Side-chain swaps in a nanobody against a Bacillota protein

The site posed a problem of mixed chemistry. Its helices, strands and loops set phenylalanine, isoleucine and valine side chains beside carboxylates, amides and backbone polar groups. A binder on such a surface has to cover nonpolar patches without burying polar atoms that find no partner.

The target was a Bacillota protein with a protein kinase II-like association domain, and the sequence used may be just one domain of it. All structures and binding outcomes here are computed predictions, with no measured affinities behind them.

Target sequence: MNQAQIIACEERLRKAMLSSNVEVLNELIADDLLFVNQSGQIISKEADIEVHRSGNLKITKIDILEQKIRQMEKSAVTVTRVSISGTFGTESFVGELCYTRVWEYRMGNWKVVSAHCSTVT

Starting nanobody: EVQLVESGGGLVQPGGSLTLSCAASGFTFSFARMAWYRQAPGKKRELVAGISYDGITFYMDSVKGRFTISRDNAKNSVYLQMNSLRAEDTAVYYCAAYQLYGKPREYWGQGTLVTVSS

This is the structural model for those sequences.
């Protein structure tokens, strides 16, 4: 596996988040996801998909500012710094976030198995 | 507009009990972590207890076993049951909210005064 596949996975994820495409999100995210948000909260796959499905989270922009990839045999770590904007509930947001994601190749598909999000000051 | 309104503070004797309430509006309550903080005169504001969006609780050591945080998503409310109150629990108590997504910022209520005095 080469870095081009991981870059494509990250791009597919970015587009799915922008469109709230829950079918693609369900395919890309492992059922056993370990995700920590920018406030240190642990979020299940179910909760992460539900904010999109319910319409409570609407992301209007995700621009990649920097991306680094460390690939291993059947896994990869990505660090993706983004400029992001949207709404959550009735509140608008704009900011810069940095995501560390762990991707794992499972039965022919890459899946996000872990993620950690932090704010960039 | 996010609003957090605390109530239930007052004067109580040592060993007594109080229940604080925080009514929330302006956000999807079920997608937020809620917490109680307190600030005594001349001291830093400190975390007392928190409750995750899915009901996992945590407490500072000095209140474990005496205080219980809970939430009612149907009423958009978070509570702090305070038992076995001590003089050092005297403070203004603040409700705080942290949304799961969006800008990482804290929302605060106005505070409610708890005085533990004989």
């Amino acid at each position: 596996m080469n870095q081009a596949q991981i870059i494509a996975c990250e791009e597919r994820l970015r587009k799915a988040m922008l469109s709230s495409n829950v079918e693609v999100l369900n395919e890309l995210i492992a059922d056993d996801l370990l995700f920590v948000n920018q406030s240190g909260q642990i979020i299940s796959k179910e909760a992460d998909i539900e904010v999109h499905r319910s319409g409570n989270l609407k992301i209007t922009k995700i621009d990649i500012l920097e991306q680094k990839i460390r690939q291993m045999e059947k896994s990869a770590v990505t660090v993706t710094r983004v400029s992001i904007s949207g709404t959550f509930g009735t509140e608008s947001f704009v900011g810069e976030l940095c995501y560390t994601r762990v991707w794992e190749y499972r039965m022919g598909n890459w899946k996000v198995v872990s993620a950690h999000c932090s704010t960039v000051t | 507009e996010v609003q957090l309104v605390e109530s239930g503070g007052g004067l109580v004797q040592p060993g007594g009990s109080l229940t604080l309430s925080c009514a929330a509006s302006g956000f999807t309550f079920s997608f937020a972590r809620m917490a109680w903080y307190r600030q005594a005169p001349g001291k830093k504001r400190e975390l007392v207890a928190g409750i995750s969006y899915d009901g996992i609780t945590f407490y500072m050591d000095s209140v474990k076993g005496r205080f219980t945080i809970s939430r009612d998503n149907a009423k958009n409310s978070v509570y702090l049951q305070m038992n076995s109150l001590r003089a050092e629990d005297t403070a203004v108590y603040y409700c705080a909210a942290y949304q799961l997504y969006g800008k990482p910022r804290e929302y605060w209520g106005q505070g409610t005064l708890v005085t533990v005095s004989s």

Numbering is sequential along each chain and follows no antibody scheme. Every swap was in the nanobody, and each trial was built on and compared with the current lead, initially the starting design.

1. R33H and P104T were made together. In CDR1, R33 had hydrogen-bonded to the backbone of target S39 and lain against Q41, while P104 in CDR3 had rested on target Q38 and T119. Predicted affinity decreased. The variant could not be placed with confidence, so its contacts are unknown. Histidine may lack arginine's reach, but either swap could have been responsible.

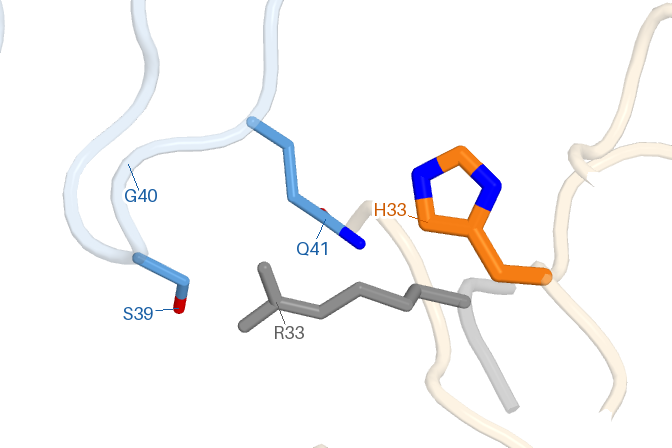
R33H beside target S39, G40 and Q41, with the old side chain gray, the new one orange and target residues blue. Here and below, any dashes link polar atoms that lie close in one sampled model; the description keeps to bonds found in a majority of the models.

2. G102P and Y107T both altered CDR3. The backbone of G102 had hydrogen-bonded to target Q38, and Y107 had both leaned on and hydrogen-bonded to target E91. The pair scored below the current lead, and no reliable pose emerged. Proline restricts the backbone and removes its amide hydrogen, and threonine is much shorter than tyrosine, so both swaps plausibly cost polar contacts.

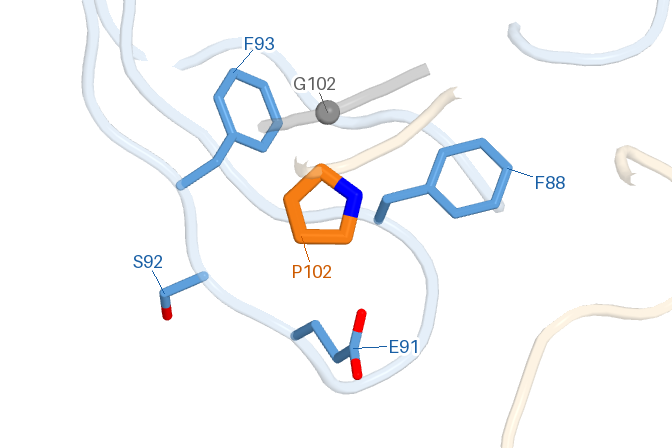
G102P with target F88, E91, S92 and F93.

3. L100N came with R105K, again in CDR3. L100 had sat against target Q41 and I43, its backbone hydrogen-bonded to N37, whereas R105 had only grazed target E91. Computed binding went down, and the starting design remained the current lead. The binding mode was uncertain. Losing leucine's nonpolar cover of target I43 seems the likelier cause, although the swaps were not separated.

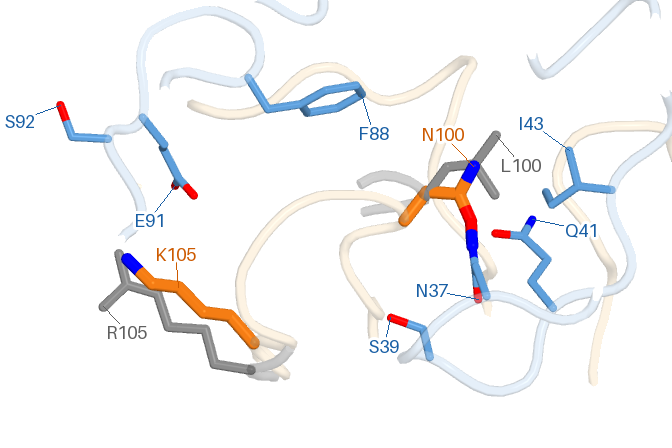
L100N and R105K among target residues including N37, Q41, I43 and E91.

4. Q99F replaced a CDR3 glutamine that had touched target F88 and hydrogen-bonded to E91. Predicted affinity increased, and this variant became the current lead. F99 kept the contact with target F88 and made a backbone hydrogen bond to Q41. Its predecessor's bond to target E91 was gone, and binder L100 no longer rested on target Q41. An aromatic ring probably suited the target's phenylalanine well enough to outweigh those losses.

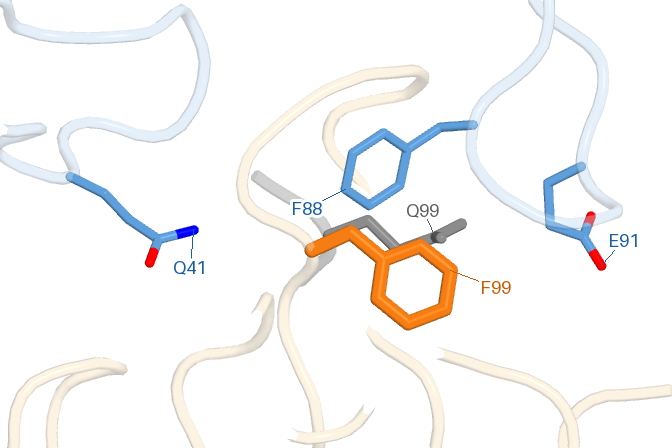
Q99F with target Q41, F88 and E91.

5. Y101T changed the CDR3 tyrosine that had nestled among target F35, I43, V51, L57 and F88 while hydrogen-bonding to D48. Computed binding went down sharply. No dependable complex was obtained, but the swap was made alone, so the loss belongs to this position. Threonine is presumably too short to fill that nonpolar hollow and bring a hydroxyl to the carboxylate.

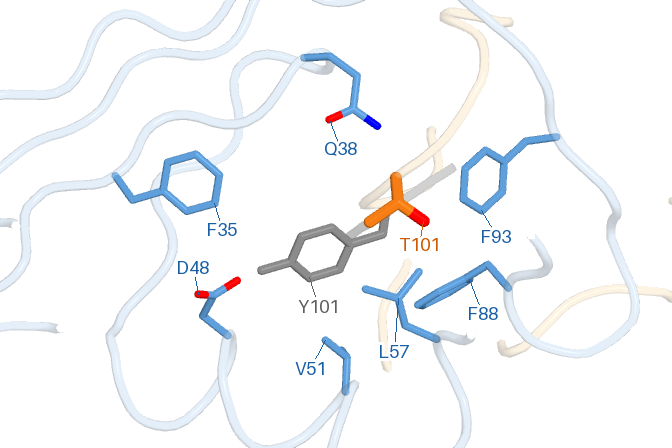
Y101T amid target residues including F35, D48, V51, L57 and F88.

6. F31W and R33Y were combined in CDR1. F31 had lain across target E50, V51, S54, N56 and F88, and R33 in the current lead had touched target Q41. The variant scored far below the current lead and gave no trustworthy pose. Tryptophan may be too bulky for the space phenylalanine occupied, though removing the arginine could equally explain the result.

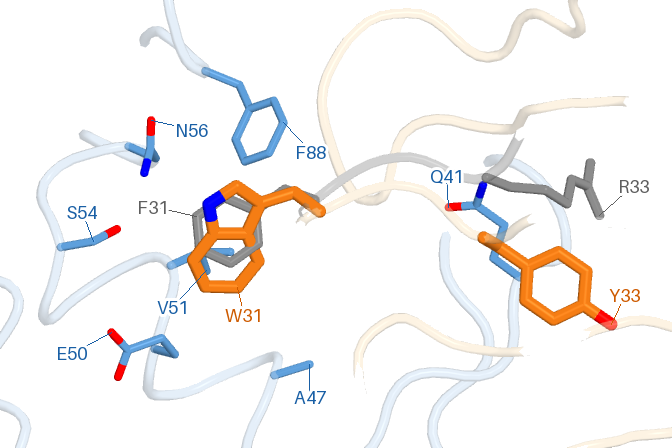
F31W and R33Y near target residues including Q41, E50, V51, N56 and F88.

7. F99E was paired with Y101F. F99 had contacted target F88 and, through its backbone, Q41, while Y101 had occupied the nonpolar hollow and bonded to target D48. Together they were expected to reduce affinity greatly. With the geometry unresolved, two explanations remain open: glutamate would put a charge beside target F88 and the like-charged E91, and phenylalanine has no hydroxyl to offer target D48.

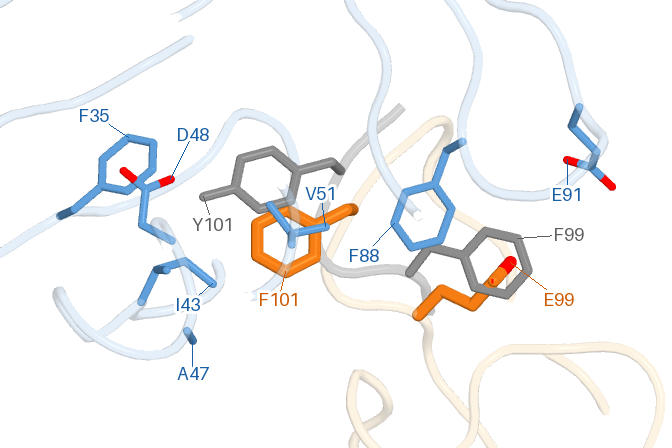
F99E and Y101F with target residues including I43, D48, F88 and E91.

8. F99A and G102N replaced the ring lying against target F88 and the glycine whose backbone had bonded to target Q38. Predicted affinity decreased steeply, and the nanobody's placement was unreliable. Alanine would leave much of the target's ring uncovered, and asparagine might crowd the CDR3 turn, but their shares of the loss cannot be told apart.

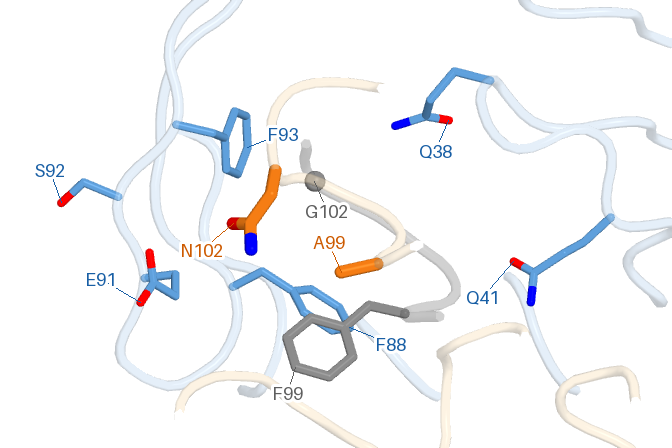
F99A and G102N near target residues including Q38, Q41, F88 and F93.

9. Y53F removed the hydroxyl from a CDR2 tyrosine. Y53 had rested on target I43 and A47 and hydrogen-bonded to both the backbone and the side chain of S44. This single swap scored far below the current lead. Although no credible pose was available, the inference is fairly direct: the ring was retained, so the hydroxyl's bonding to target S44 was probably what mattered.

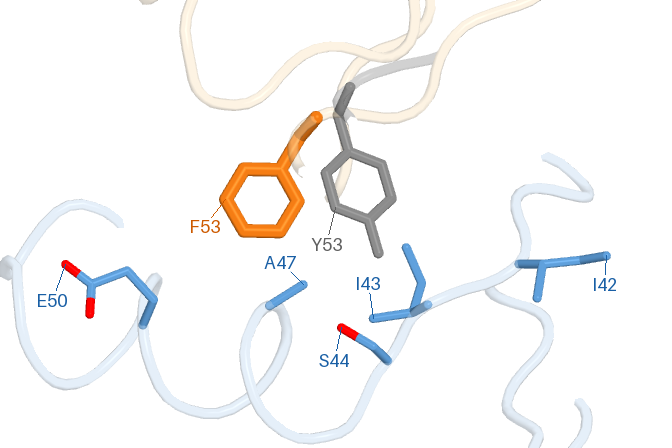
Y53F with target I42, I43, S44, A47 and E50.

10. R33N shortened and neutralized the CDR1 arginine that had lain against target Q41. Computed binding went down a long way, with no well-defined complex to inspect. That modest contact does not explain so large an effect. Arginine's charge, or its support of the neighboring binder loops, may have contributed.

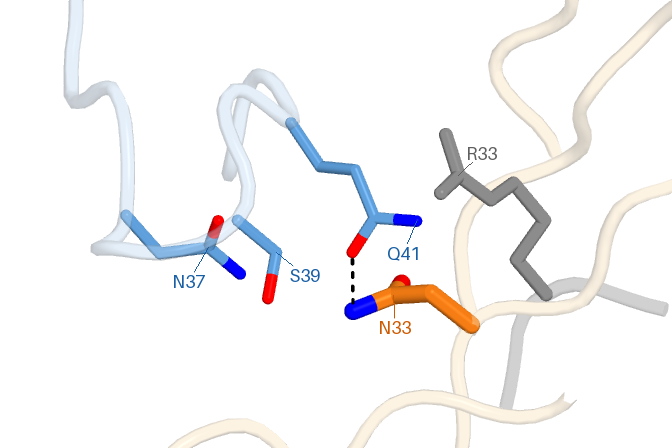
R33N beside target N37, S39 and Q41.

11. F99Y and Y101F in effect moved a hydroxyl between CDR3 rings. F99 had leaned on target F88, and Y101 had reached through the nonpolar hollow to target D48. The exchange was expected to reduce affinity substantially, and the new contacts could not be established. Y101F was shared with trial 7, which suggests that the bond to target D48 mattered, but both trials also removed F99.

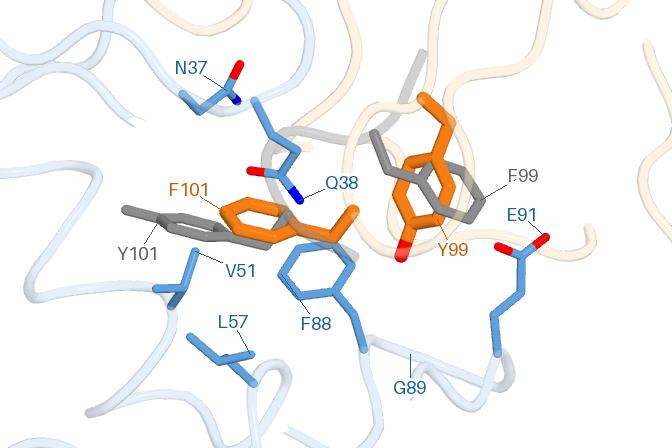
F99Y and Y101F with target residues including V51, L57, F88 and E91.

12. T28G accompanied Y101S. In CDR1, T28 had hydrogen-bonded to target N56, while Y101 had bonded to target D48 from within the hollow. Predicted affinity decreased markedly, and the pose was indeterminate. Serine at binder position 101 probably shared threonine's shortcomings from trial 5, so little can be inferred about the glycine.

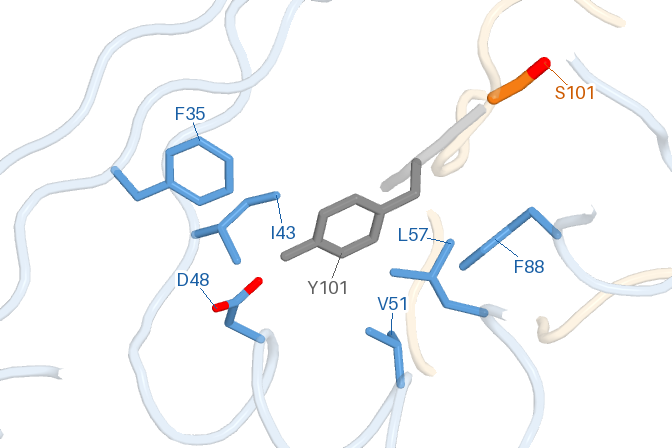
Y101S, with the variant laid onto the earlier design's pose, among target F35, I43, D48, V51, L57 and F88.

13. F31W was next combined with R33N. F31 had covered target E50, V51, S54, N56 and F88, and R33 had touched target Q41. The combination scored far below the current lead and yielded no convincing placement. Because R33N alone had already caused a large predicted loss, this did not show whether tryptophan could be tolerated.

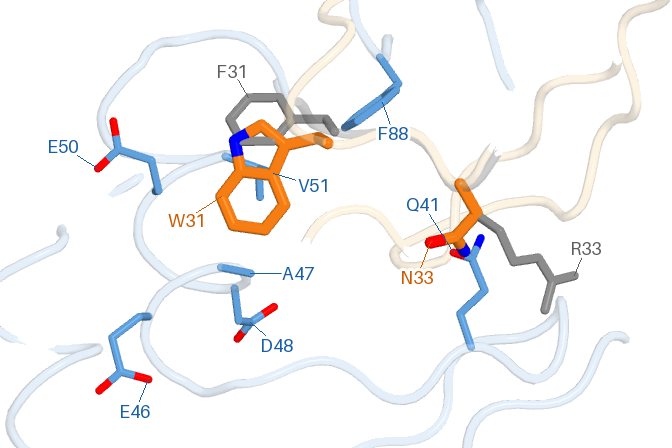
F31W and R33N, with the variant laid onto the earlier design's pose, near target residues including Q41, E50, V51 and F88.

14. F31N and Y98S exchanged aromatic residues for small polar ones. F31 had spanned the patch around target V51 and F88, and Y98 in CDR3 had made a backbone hydrogen bond to target Q41. Computed binding went down heavily, leaving the Q99F variant as the current lead. The modelled arrangement was too uncertain to read. Serine can still make a backbone bond, so loss of the F31 ring is the more likely cause, though it was not isolated.

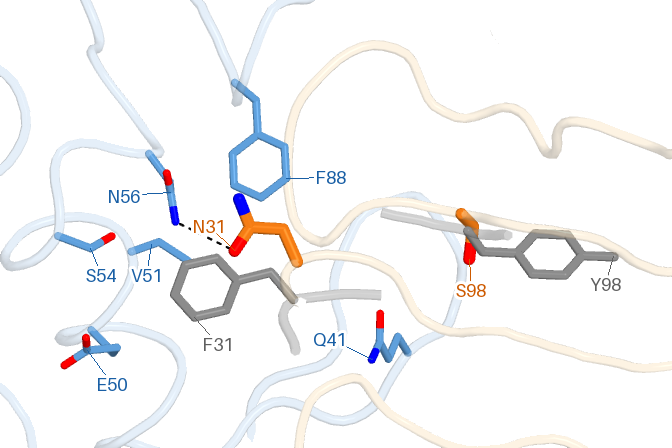
F31N and Y98S with target Q41, E50, V51, S54, N56 and F88.

15. T28P and P104Q added a proline to CDR1 and took one from CDR3. T28 had hydrogen-bonded to target N56, and P104 had sat against target Q38 and T119. Predicted affinity increased greatly, and both swaps passed into the current lead. P28 now lay against target N56, F88 and G89, while Q104 stayed on target Q38 and hydrogen-bonded to S39. Elsewhere, binder L100 regained its contact with target Q41, binder Y101 lost touch with target F35, and binder G102 lost its bond to target Q38. Proline probably extended the nonpolar cover around target F88, and glutamine offered an amide on a long arm to a polar loop. Neither can be given the credit alone.

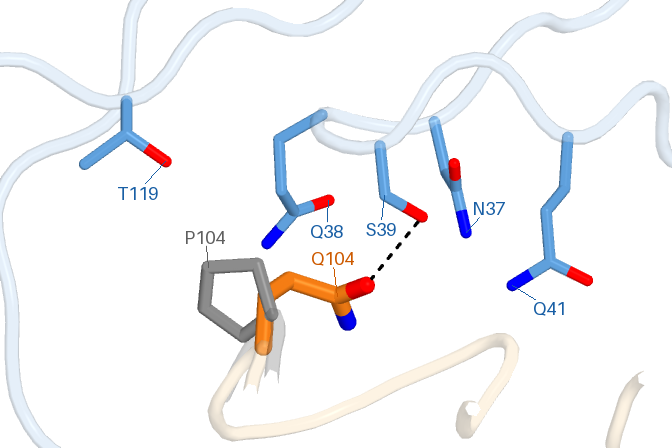
P104Q with target N37, Q38, S39, Q41 and T119.

16. F58N and Y98N each put asparagine in place of a ring. F58 in CDR2 had made no persistent contact with the target, and Y98 by now only brushed target Q41. The variant scored above the current lead and replaced it. N58 likewise had no steady partner and N98 still only grazed target Q41, although binder K103 gained a contact with target E91. The swapped residues' own contacts do not explain the gain, which may reflect a small adjustment of CDR3.

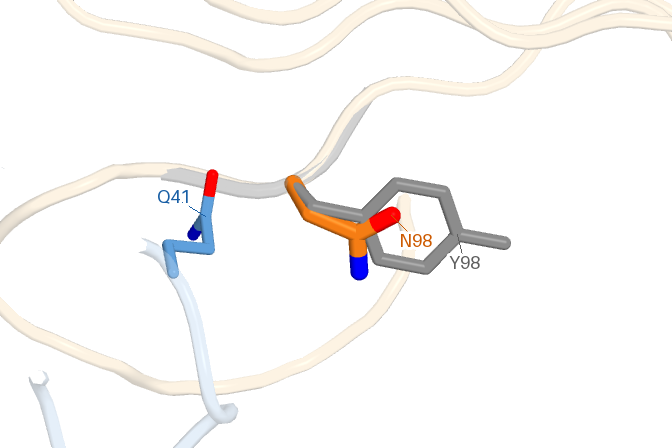
Y98N beside target Q41.

17. F31K and Y101R introduced positively charged side chains. F31 had contacted target E50, V51, N56 and F88, and Y101 had lain among target I43, V51, L57 and F88 while bonding to D48. Computed binding went down drastically, and neither swap was kept. The nanobody adopted a different pose, with K31 against target E23 and R101 lacking any stable target contact. Although target D48 and E50 are acidic, flexible cations apparently could not stand in for the pair of rings on this largely nonpolar patch.

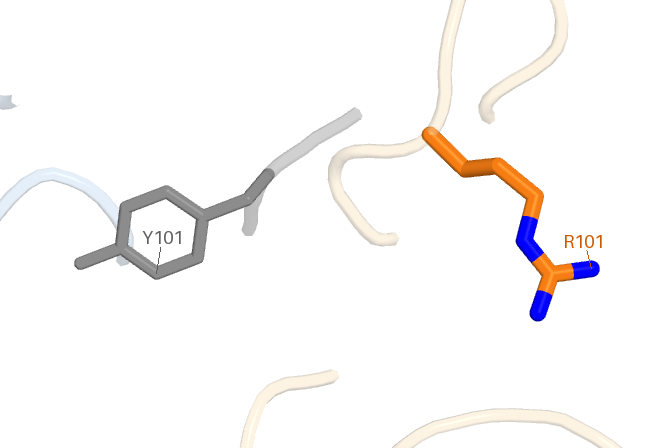
Y101R, with the earlier binder laid onto the variant's pose and no target residue drawn.

The best design in the series was the variant from trial 16, carrying T28P, F58N, Y98N, Q99F and P104Q. It scored far above the starting design, and its interface was predicted with confidence.

Final nanobody: EVQLVESGGGLVQPGGSLTLSCAASGFPFSFARMAWYRQAPGKKRELVAGISYDGITNYMDSVKGRFTISRDNAKNSVYLQMNSLRAEDTAVYYCAANFLYGKQREYWGQGTLVTVSS

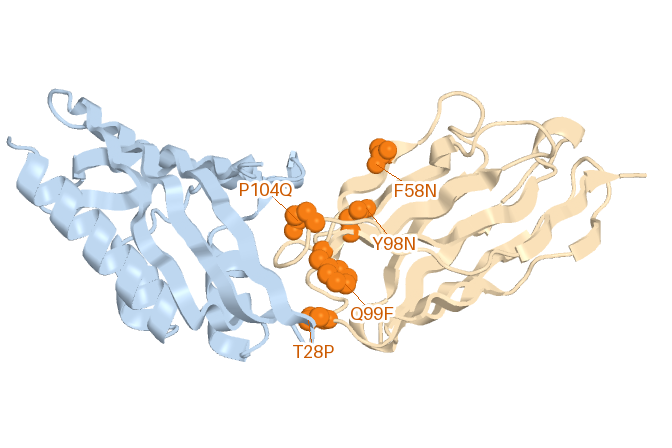
The whole final complex, with the target pale blue, the binder pale orange and side chains that differ from the start as orange spheres.

The predictions favor a binder that covers target I43, V51, L57 and F88 with rings and other nonpolar side chains while satisfying the polar groups beside them. Binder position 101 is best served by a tyrosine that fills the hollow and reaches target D48, and position 53 by a tyrosine whose hydroxyl meets target S44. Around target F88, the favored binder residues are phenylalanine at 99 and, on evidence from paired swaps, phenylalanine at 31 and proline at 28. Binder L100 adds cover over target I43.

At the polar rim, the favored design offers Q104 to target Q38 and S39, and K103 and Y107 to target E91, while binder positions 58 and 98 need no ring. Binder R33 is worth keeping, although it was not among the final design's steady contacts. The predictions argue against shrinking the central aromatic side chains, replacing them with charged ones, or removing the tyrosine hydroxyl at binder position 53 and probably at 101.